User: A tyrosine juts from a helix at this site on an IrrE N-terminal-like domain-containing protein from an unclassified Curtobacterium. How does a 90-residue minibinder meet it?

Target: MTVADDIQASAQAAITRLELSAARRDLAGLVSCVATVYGKPIDIKAIPAEHQLKATGLWVDFPDRGVVLYRSTDPVAYQRFSVLHELGHIVAGHSGCDLLPDEAVGPVAGARTVRKRIPNTDVPTDSISMETFEELVAEETAYEFLRWLVTRPTNPAEDAFA

Starting binder: MKDTFEAKLIDVNGKEYDLEMARDMFNVVIYLLKNKYGKKESDEDFLISILEKIEEEEDEEDEEEDSLFLLLRPIGKKKEYKVNFNKLMN

This is the structural model for those sequences.
């Protein structure tokens, strides 16, 4: 079994849990579905330009809510992908960061290891770390979110970050 | 599924973004194009044909100030293709 096969299966399992067929087909609808599976509300927040987050996105898993952070200085298209990547972690049941987001960008260094991606997925699954596998699953799940979002009829009022 | 393209990510002002971001957006583009036009996995010729179709429509666009572009050149070829993420995501 290769990494590619296993990440596809894991991403599909995560998507199935969301039951997106009944959801409003926009980012707000997606977040609502993810929050339901997660069991907590989700706040999505931009990190101000004066901060330098090394990770392109971060999920902080508080006892009573999830916070998904993205860099306000990244291109809008990339900001959207970064958010979807973190939502992928949440729906897959991965572990979030325990750090409070208000202290500093630097203390989230541990979160960067969760976002590493390997360039080659034709290898056996047991040849990579669990953290690397989880990043690939989150990324694949984010691709499925993008597919679901872009195949809907036009709804300009629902442009999530505009 | 080796690197079959040289990729750069730029905005309307020509600012080039780092390689990691370019790679992430390349993977997004490949995924979306395969989903839209069919699921021929590692077929470079199919992907080039899609890029040719996109290029035929390139001059009709109102590029917005926040438009993001992926520049793709197949390894060993001179031709470079430009993909507008704002159009692809809509």
């Amino acid at each position: 079994m290769t990494v590619a096969d296993d990440i596809q299966a894991s991403a599909q399992a995560a998507i199935t849990r969301l039951e997106l067929s009944a959801a409003r087909r926009d980012l707000a609808g997606l977040v609502s579905c993810v929050a339901t599976v997660y069991g907590k509300p989700i706040d999505i927040k931009a990190i101000p330009a004066e901060h330098q987050l090394k990770a392109t996105g971060l999920w902080v898993d508080f006892p009573d809510r999830g916070v998904v952070l993205y860099r306000s200085t990244d291109p809008v298209a990339y900001q959207r992908f970064s958010v979807l990547h973190e939502l992928g972690h949440i729906v897959a049941g991965h572990s979030g960061c325990d750090l409070l987001p208000d202290e500093a960008v630097g203390p989230v260094a541990g979160a960067r290891t969760v976002r590493k991606r390997i360039p080659n997925t034709d290898v056996p699954t047991d040849s990579i770390s669990m953290e690397t596998f989880e990043e690939l699953v989150a990324e694949e799940t984010a691709y499925e979110f993008l597919r679901w979002l872009v195949t809907r009829p036009t709804n300009p009022a629902e442009d999530a970050f505009a | 599924m080796k690197d079959t393209f040289e990729a750069k990510l730029i905005d309307v002002n020509g600012k080039e973004y780092d390689l990691e971001m370019a790679r992430d957006m390349f993977n997004v583009v490949i995924y979306l194009l395969k989903n839209k036009y069919g699921k021929k996995e590692s077929d470079e010729d199919f992907l080039i044909s899609i890029l040719e179709k996109i290029e035929e429509e390139e001059d009709e666009e109102d590029e917005e100030e926040d438009s993001l572009f992926l520049l793709l050149r197949p390894i060993g070829k001179k031709k470079e293709y430009k993909v507008n993420f704002n159009k692809l995501m809509n």

Reply: All structures and binding effects here are computed, not measured. The binder's first helix lies across that tyrosine, Tyr78, and the target's Phe81, Tyr143 and Leu146. Binder Asp24 hydrogen-bonds to Tyr78 and forms a salt bridge with target Arg117. Each candidate is compared with the parent sequence, the best design so far.

User: Does Y31V send binding up, down or leave it flat?

Reply: Up, in the prediction. Binder Tyr31, on the first helix, packs against target Tyr143 and Arg147 and hydrogen-bonds to Glu144. Valine gives up the bond but keeps both packing partners, while binder Leu32 gains target Val150. A compact side chain may let the helix sit better. Y31V enters the parent sequence.

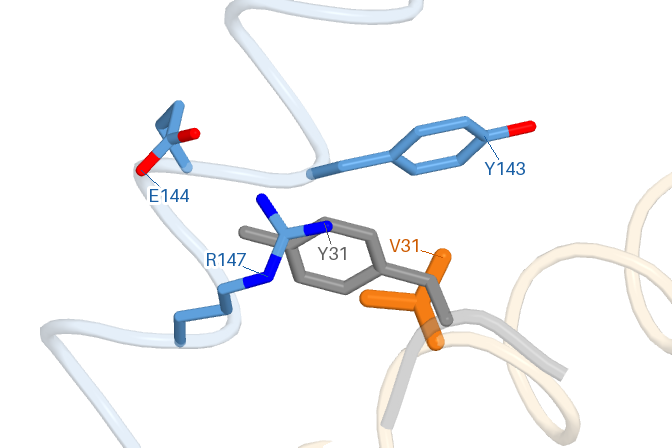
Y31V beside target Tyr143, Glu144 and Arg147, with the old side chain gray, the new one orange and target residues blue. These views use one predicted model apiece and draw its polar contacts as dashes; the description keeps to bonds found in a majority of the models.

User: Which way do L71I and I75K shift affinity?

Reply: Upward; predicted affinity rises, and both are kept. Neither the strand position nor the loop position touches the target steadily. Binder Lys2 gains a salt bridge to target Asp122, and binder Glu20 meets target Pro119, but any link to the replacements is indirect.

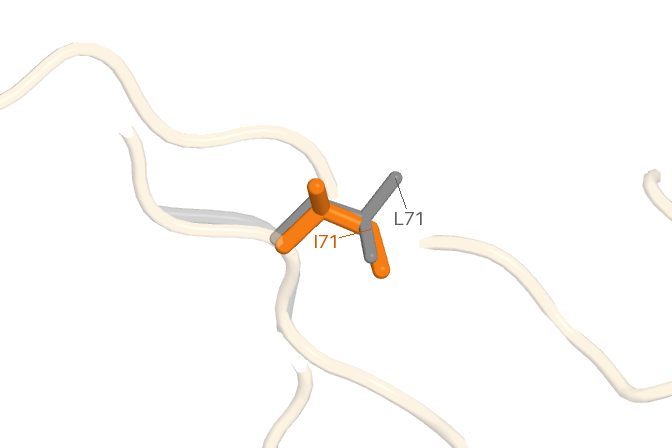
L71I, with no target residue close enough to draw.

User: How does a candidate with M21T and D24E compare?

Reply: It falls far short of the parent sequence in predicted affinity. In the first helix, threonine keeps methionine's contact with target Tyr78 but loses Pro75. Glutamate retains the bonds to Tyr78 and Arg117, yet leaves Phe81 for the target's Pro119 and Asn120. Binder Met25 also loses Phe81, suggesting a looser hydrophobic center.

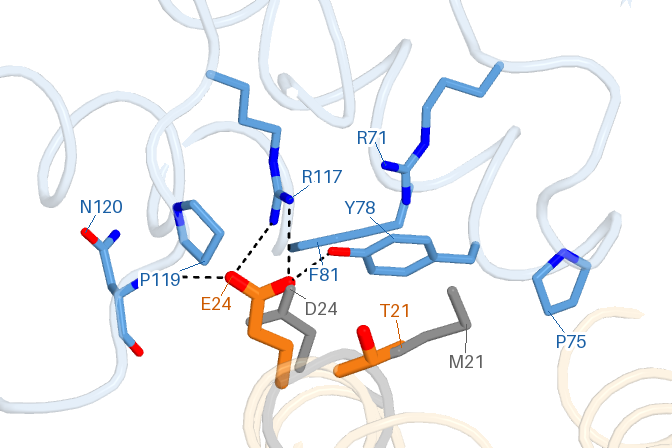
M21T and D24E among target Pro75, Tyr78, Phe81, Arg117, Pro119 and Asn120.

User: Up, down or flat for Y17Q with L88I?

Reply: Down, as modelled. The binder's loop residue Tyr17 rests on target Pro75, which glutamine only grazes. Position 88, in the third helix, hardly reaches target Val150 either way. Aromatic rings stack well on proline, so losing the ring is a plausible cost.

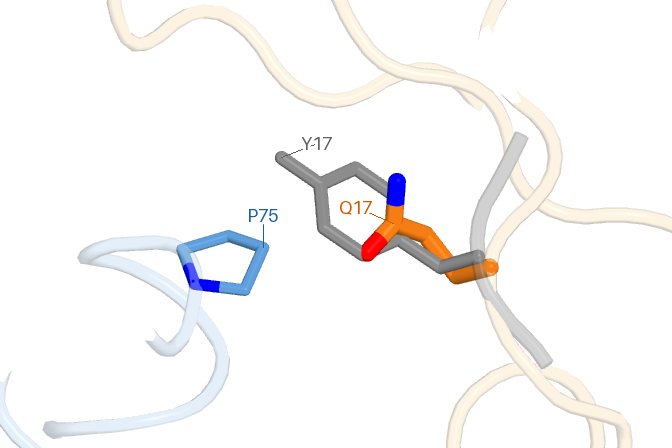
Y17Q beside target Pro75.

User: Where do V31P, L32H and L68F take affinity?

Reply: Sharply downward in the prediction, with no reliable binding arrangement. In the parent sequence, Val31 meets target Tyr143 and Arg147, Leu32 meets Val150, and the strand residue Leu68 meets Pro75. Proline could disrupt the helix, histidine adds polarity and phenylalanine adds bulk, but their effects cannot be separated.

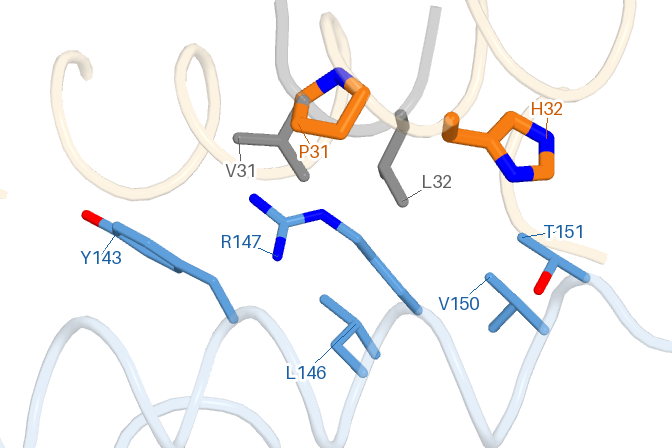
V31P and L32H near target Tyr143, Leu146, Arg147 and Val150.

User: How does E44P measure up?

Reply: Its predicted affinity closely matches the parent sequence, which stays. This position in the binder's second helix makes no lasting target contact with either residue.

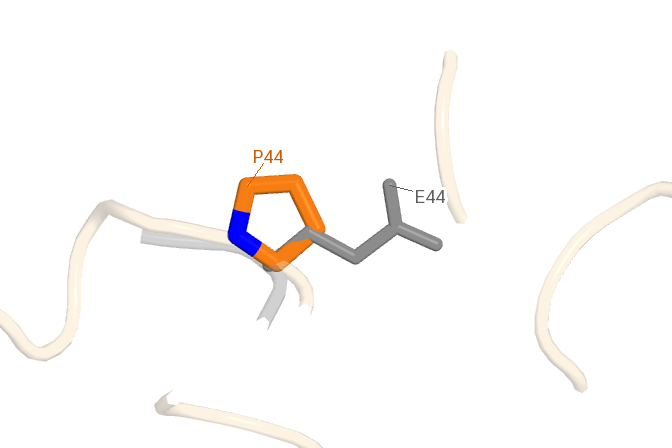
E44P, with no target residue within drawing range.

User: What do Y17Q, E20K and V31E do to binding?

Reply: Predicted binding goes down. Gln17 and Lys20 still touch target Pro75 and Pro119, respectively, and Glu31 turns valine's packing against target Arg147 into a salt bridge. However, binder Leu32 and Met89 lose target Val150 and Leu146. The new charge pair may not repay the lost nonpolar contact.

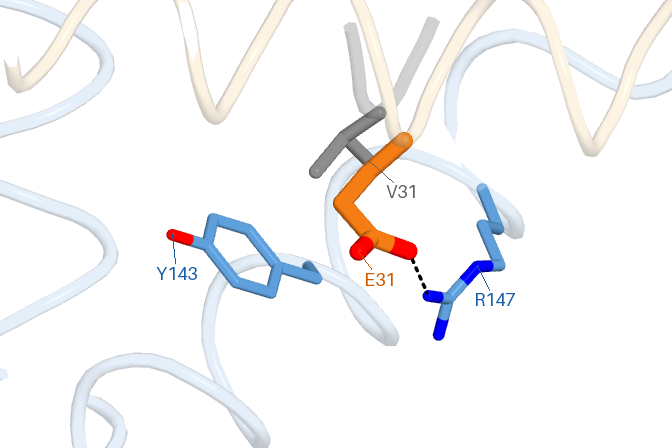
V31E beside target Tyr143 and Arg147.

User: In which direction does E63V move affinity?

Reply: Neither; it is expected to stay about level, and the replacement is not kept. This binder loop position has no steady target partner before or after. The bridge from binder Lys2 to target Asp122 disappears, so it seems dispensable.

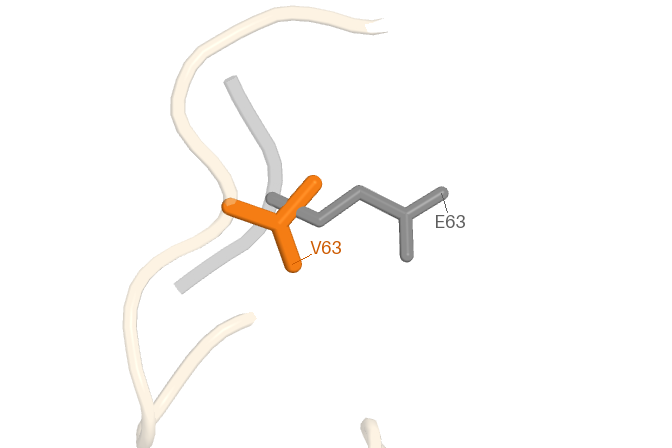
E63V, with no target residue near enough to show.

User: How do M21F and L68R fare against the parent sequence?

Reply: They fall far short in the prediction, and the binder finds no dependable placement. Binder Met21 and Leu68 both cover target Pro75, with Met21 also against Tyr78. A rigid ring may crowd this patch, and arginine brings charge to a nonpolar contact.

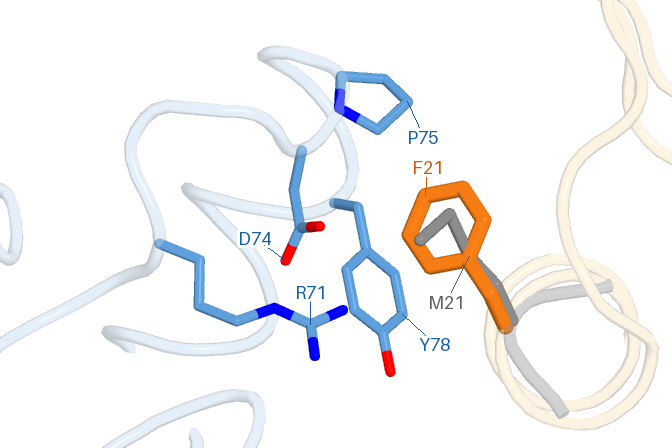
M21F laid onto the earlier design's pose, near target Arg71, Asp74, Pro75 and Tyr78.

User: Up, down or flat for D59E?

Reply: Flat, as computed, so the parent sequence stands. The replacement preserves the charge in a binder loop that has no steady hold on the target.

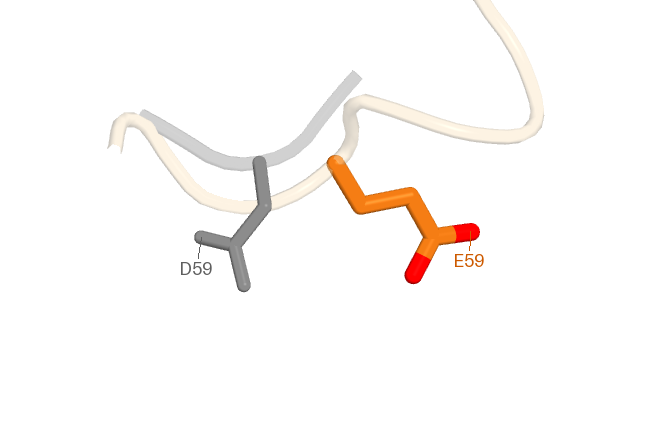
D59E, with no target residue close enough to draw.

User: Which way does affinity go with D24E and L88F?

Reply: Downward, by prediction. Glu24 keeps its bonds to target Tyr78 and Arg117 and escapes the like charge of Glu139, but it and binder Met25 both lose Phe81. Phe88, like leucine, only skims target Val150. The longer acid may fit less well.

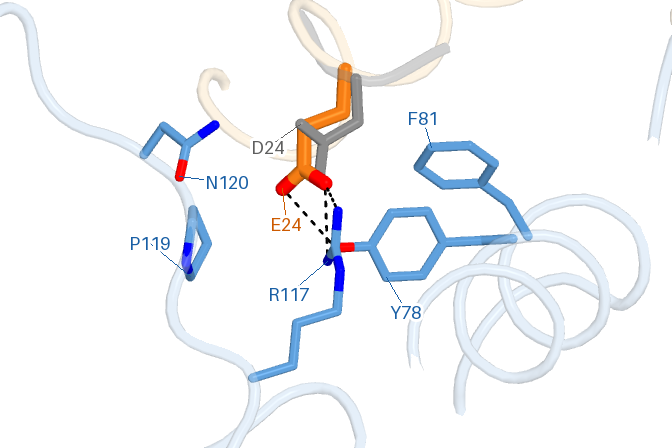
D24E among target Tyr78, Phe81, Arg117, Pro119 and Asn120.

User: How does the candidate with K2A, Y17Q and E20L compare?

Reply: It trails the parent sequence in modelled affinity. Ala2 cannot bridge to target Asp122, Leu20 meets Pro119 as glutamate does, and Gln17 scarcely reaches Pro75. Since E63V sheds the same bridge harmlessly, the missing ring is a likelier cause.

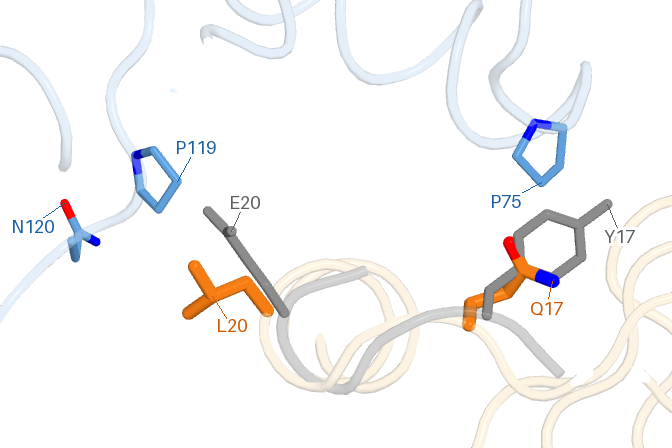
Y17Q and E20L near target Pro75, Pro119 and Asn120.

User: Up, down or flat for D18P, D59E and F85M?

Reply: Up, in the prediction, and all three join the parent sequence. Loop positions 18 and 59 have no steady target contact, and position 85, in the third helix, only brushes target Ala77 before and after. Binder Met89 moves from target Leu146 to Ala77 and Arg80, while Met21 loses Pro75 and Leu32 loses Val150. D59E alone is neutral, which points to the other replacements. Proline might stiffen the loop, but the contacts do not explain the gain.

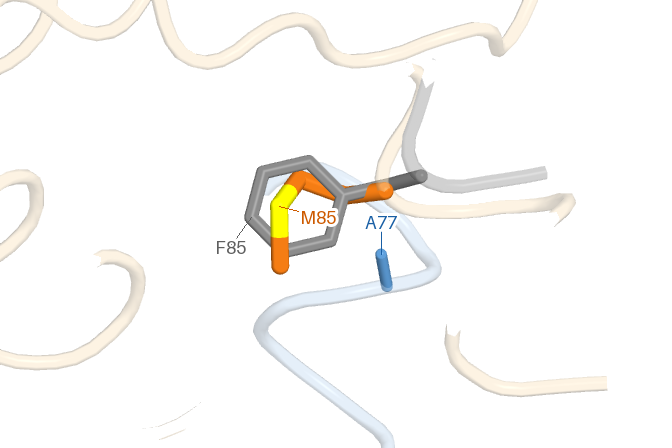
F85M beside target Ala77.

User: Where do D24E and N35M shift affinity?

Reply: Downward; computed affinity drops. Here Glu24 retains all of aspartate's partners. Further along the helix, Met35 still lies against target Arg147 but lacks asparagine's hydrogen bond to Thr151. That bond may matter, although D24E also appears in other weaker candidates.

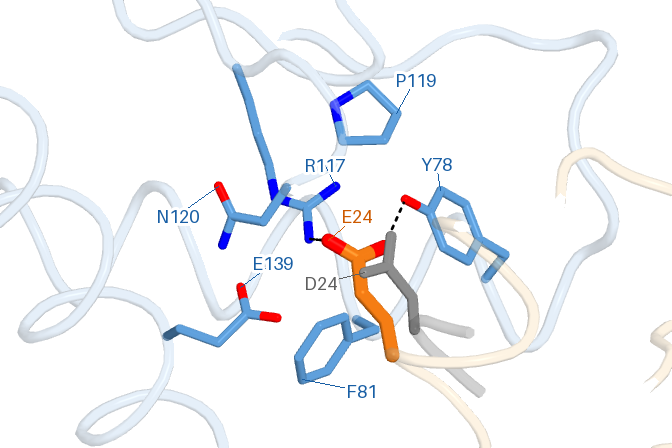
D24E among target Tyr78, Phe81, Arg117 and Glu139.

User: How do L32F and N86Q stand against the parent sequence?

Reply: Below it in predicted affinity. Phe32 adds target Val150 to leucine's contact with Leu146, while position 86, in the third helix, remains marginal near target Ala77. Binder Leu68 loses Ala77 and Met89 loses Arg80, so the larger ring may unsettle packing elsewhere.

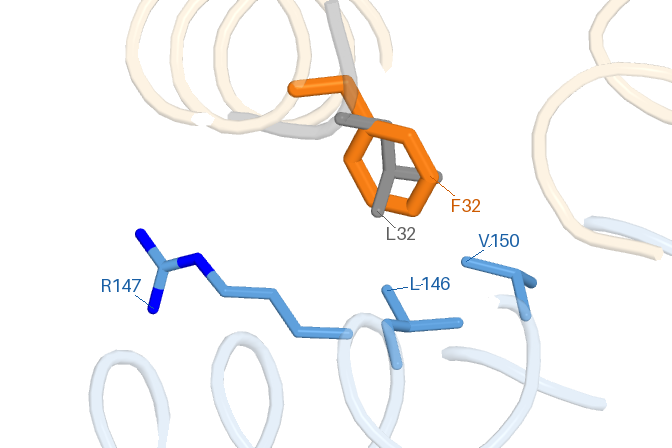
L32F beside target Leu146, Arg147 and Val150.

User: What happens to binding with M21N, N27G and N90L?

Reply: It goes far down, as modelled. Asn21 still meets target Tyr78, but with a short polar group. Position 27 remains barely within reach of target Tyr143, and glycine there may weaken the helix. The terminal Leu90 gains packing on target Val76 and Arg80, apparently too little to compensate.

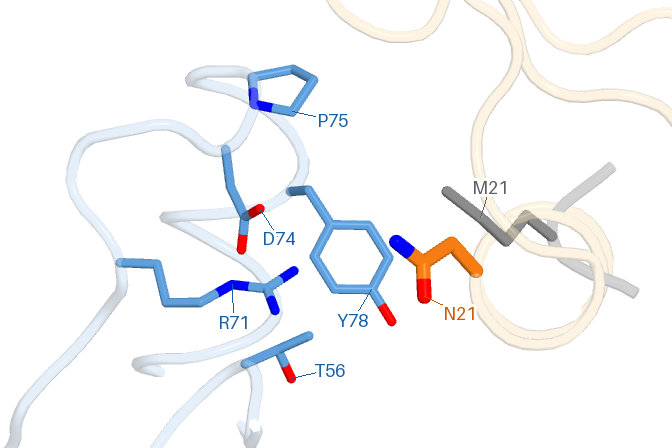
M21N near target Arg71, Asp74, Pro75 and Tyr78.

User: Which direction for Y17W with M21V?

Reply: Downward, in the prediction. Tryptophan keeps target Pro75 and adds Asp74, and valine keeps Tyr78, but binder Leu68 loses target Ala77. The bigger ring may fit poorly, or branched valine may suit the helix less than flexible methionine.

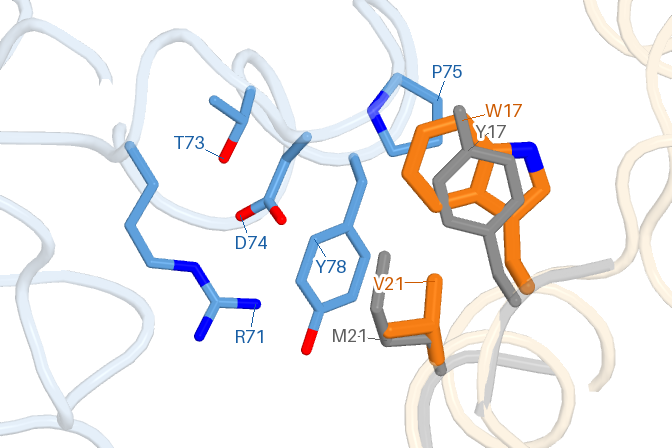
Y17W and M21V near target Asp74, Pro75 and Tyr78.

User: How does a candidate with Y17F, E20I and V31L compare?

Reply: It falls short in predicted affinity. Phe17 and Ile20 preserve the contacts with target Pro75 and Pro119, while Leu31 keeps Tyr143 but loses Arg147. That loss could contribute, as could removing tyrosine's hydroxyl or glutamate's charge.

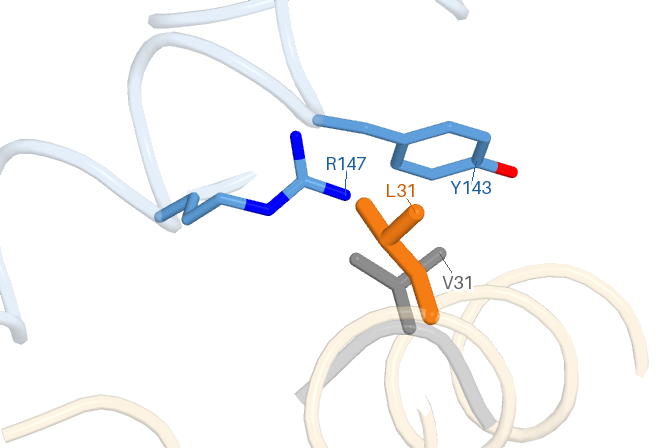
V31L beside target Tyr143 and Arg147.

User: Which design comes out best, and what does this target want?

Reply: The best carries D18P, Y31V, D59E, L71I, I75K and F85M. It is predicted to bind far better than the start, with a confidently modelled interface.

Final binder: MKDTFEAKLIDVNGKEYPLEMARDMFNVVIVLLKNKYGKKESDEDFLISILEKIEEEEEEEDEEEDSLFLILRPKGKKKEYKVNMNKLMN

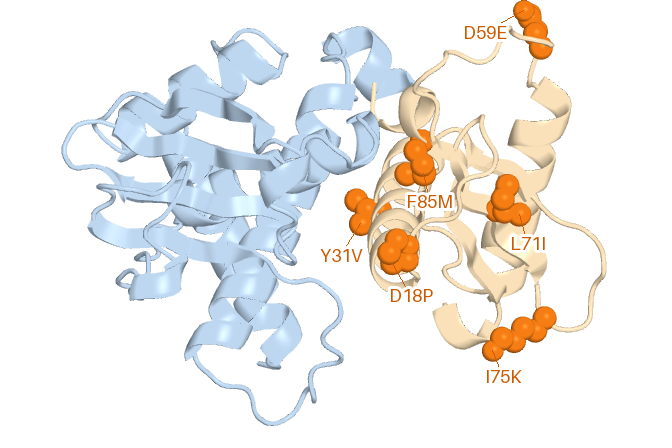
The final complex, with the target pale blue, the binder pale orange and side chains that differ from the start as orange spheres.

The predictions favor a first helix that lays nonpolar Met21, Met25, Val28 and Leu32 across target Tyr78, Phe81 and Leu146. They favor a short acid, Asp24, bonding to target Tyr78 and Arg117, and compact Val31 against target Tyr143 and Arg147, the only improvement isolated to one replacement. Around these, binder Tyr17 and Leu68 cover target Pro75, Asn35 bonds to target Thr151, and Met89 lies against target Ala77, Arg80 and Phe81.

They disfavor replacing binder Tyr17 or Met21, lengthening Asp24, putting proline or glycine into the first helix, and adding bulk or polarity at 32 or 68. Those warnings all rest on combined replacements, so each one's individual cost remains uncertain.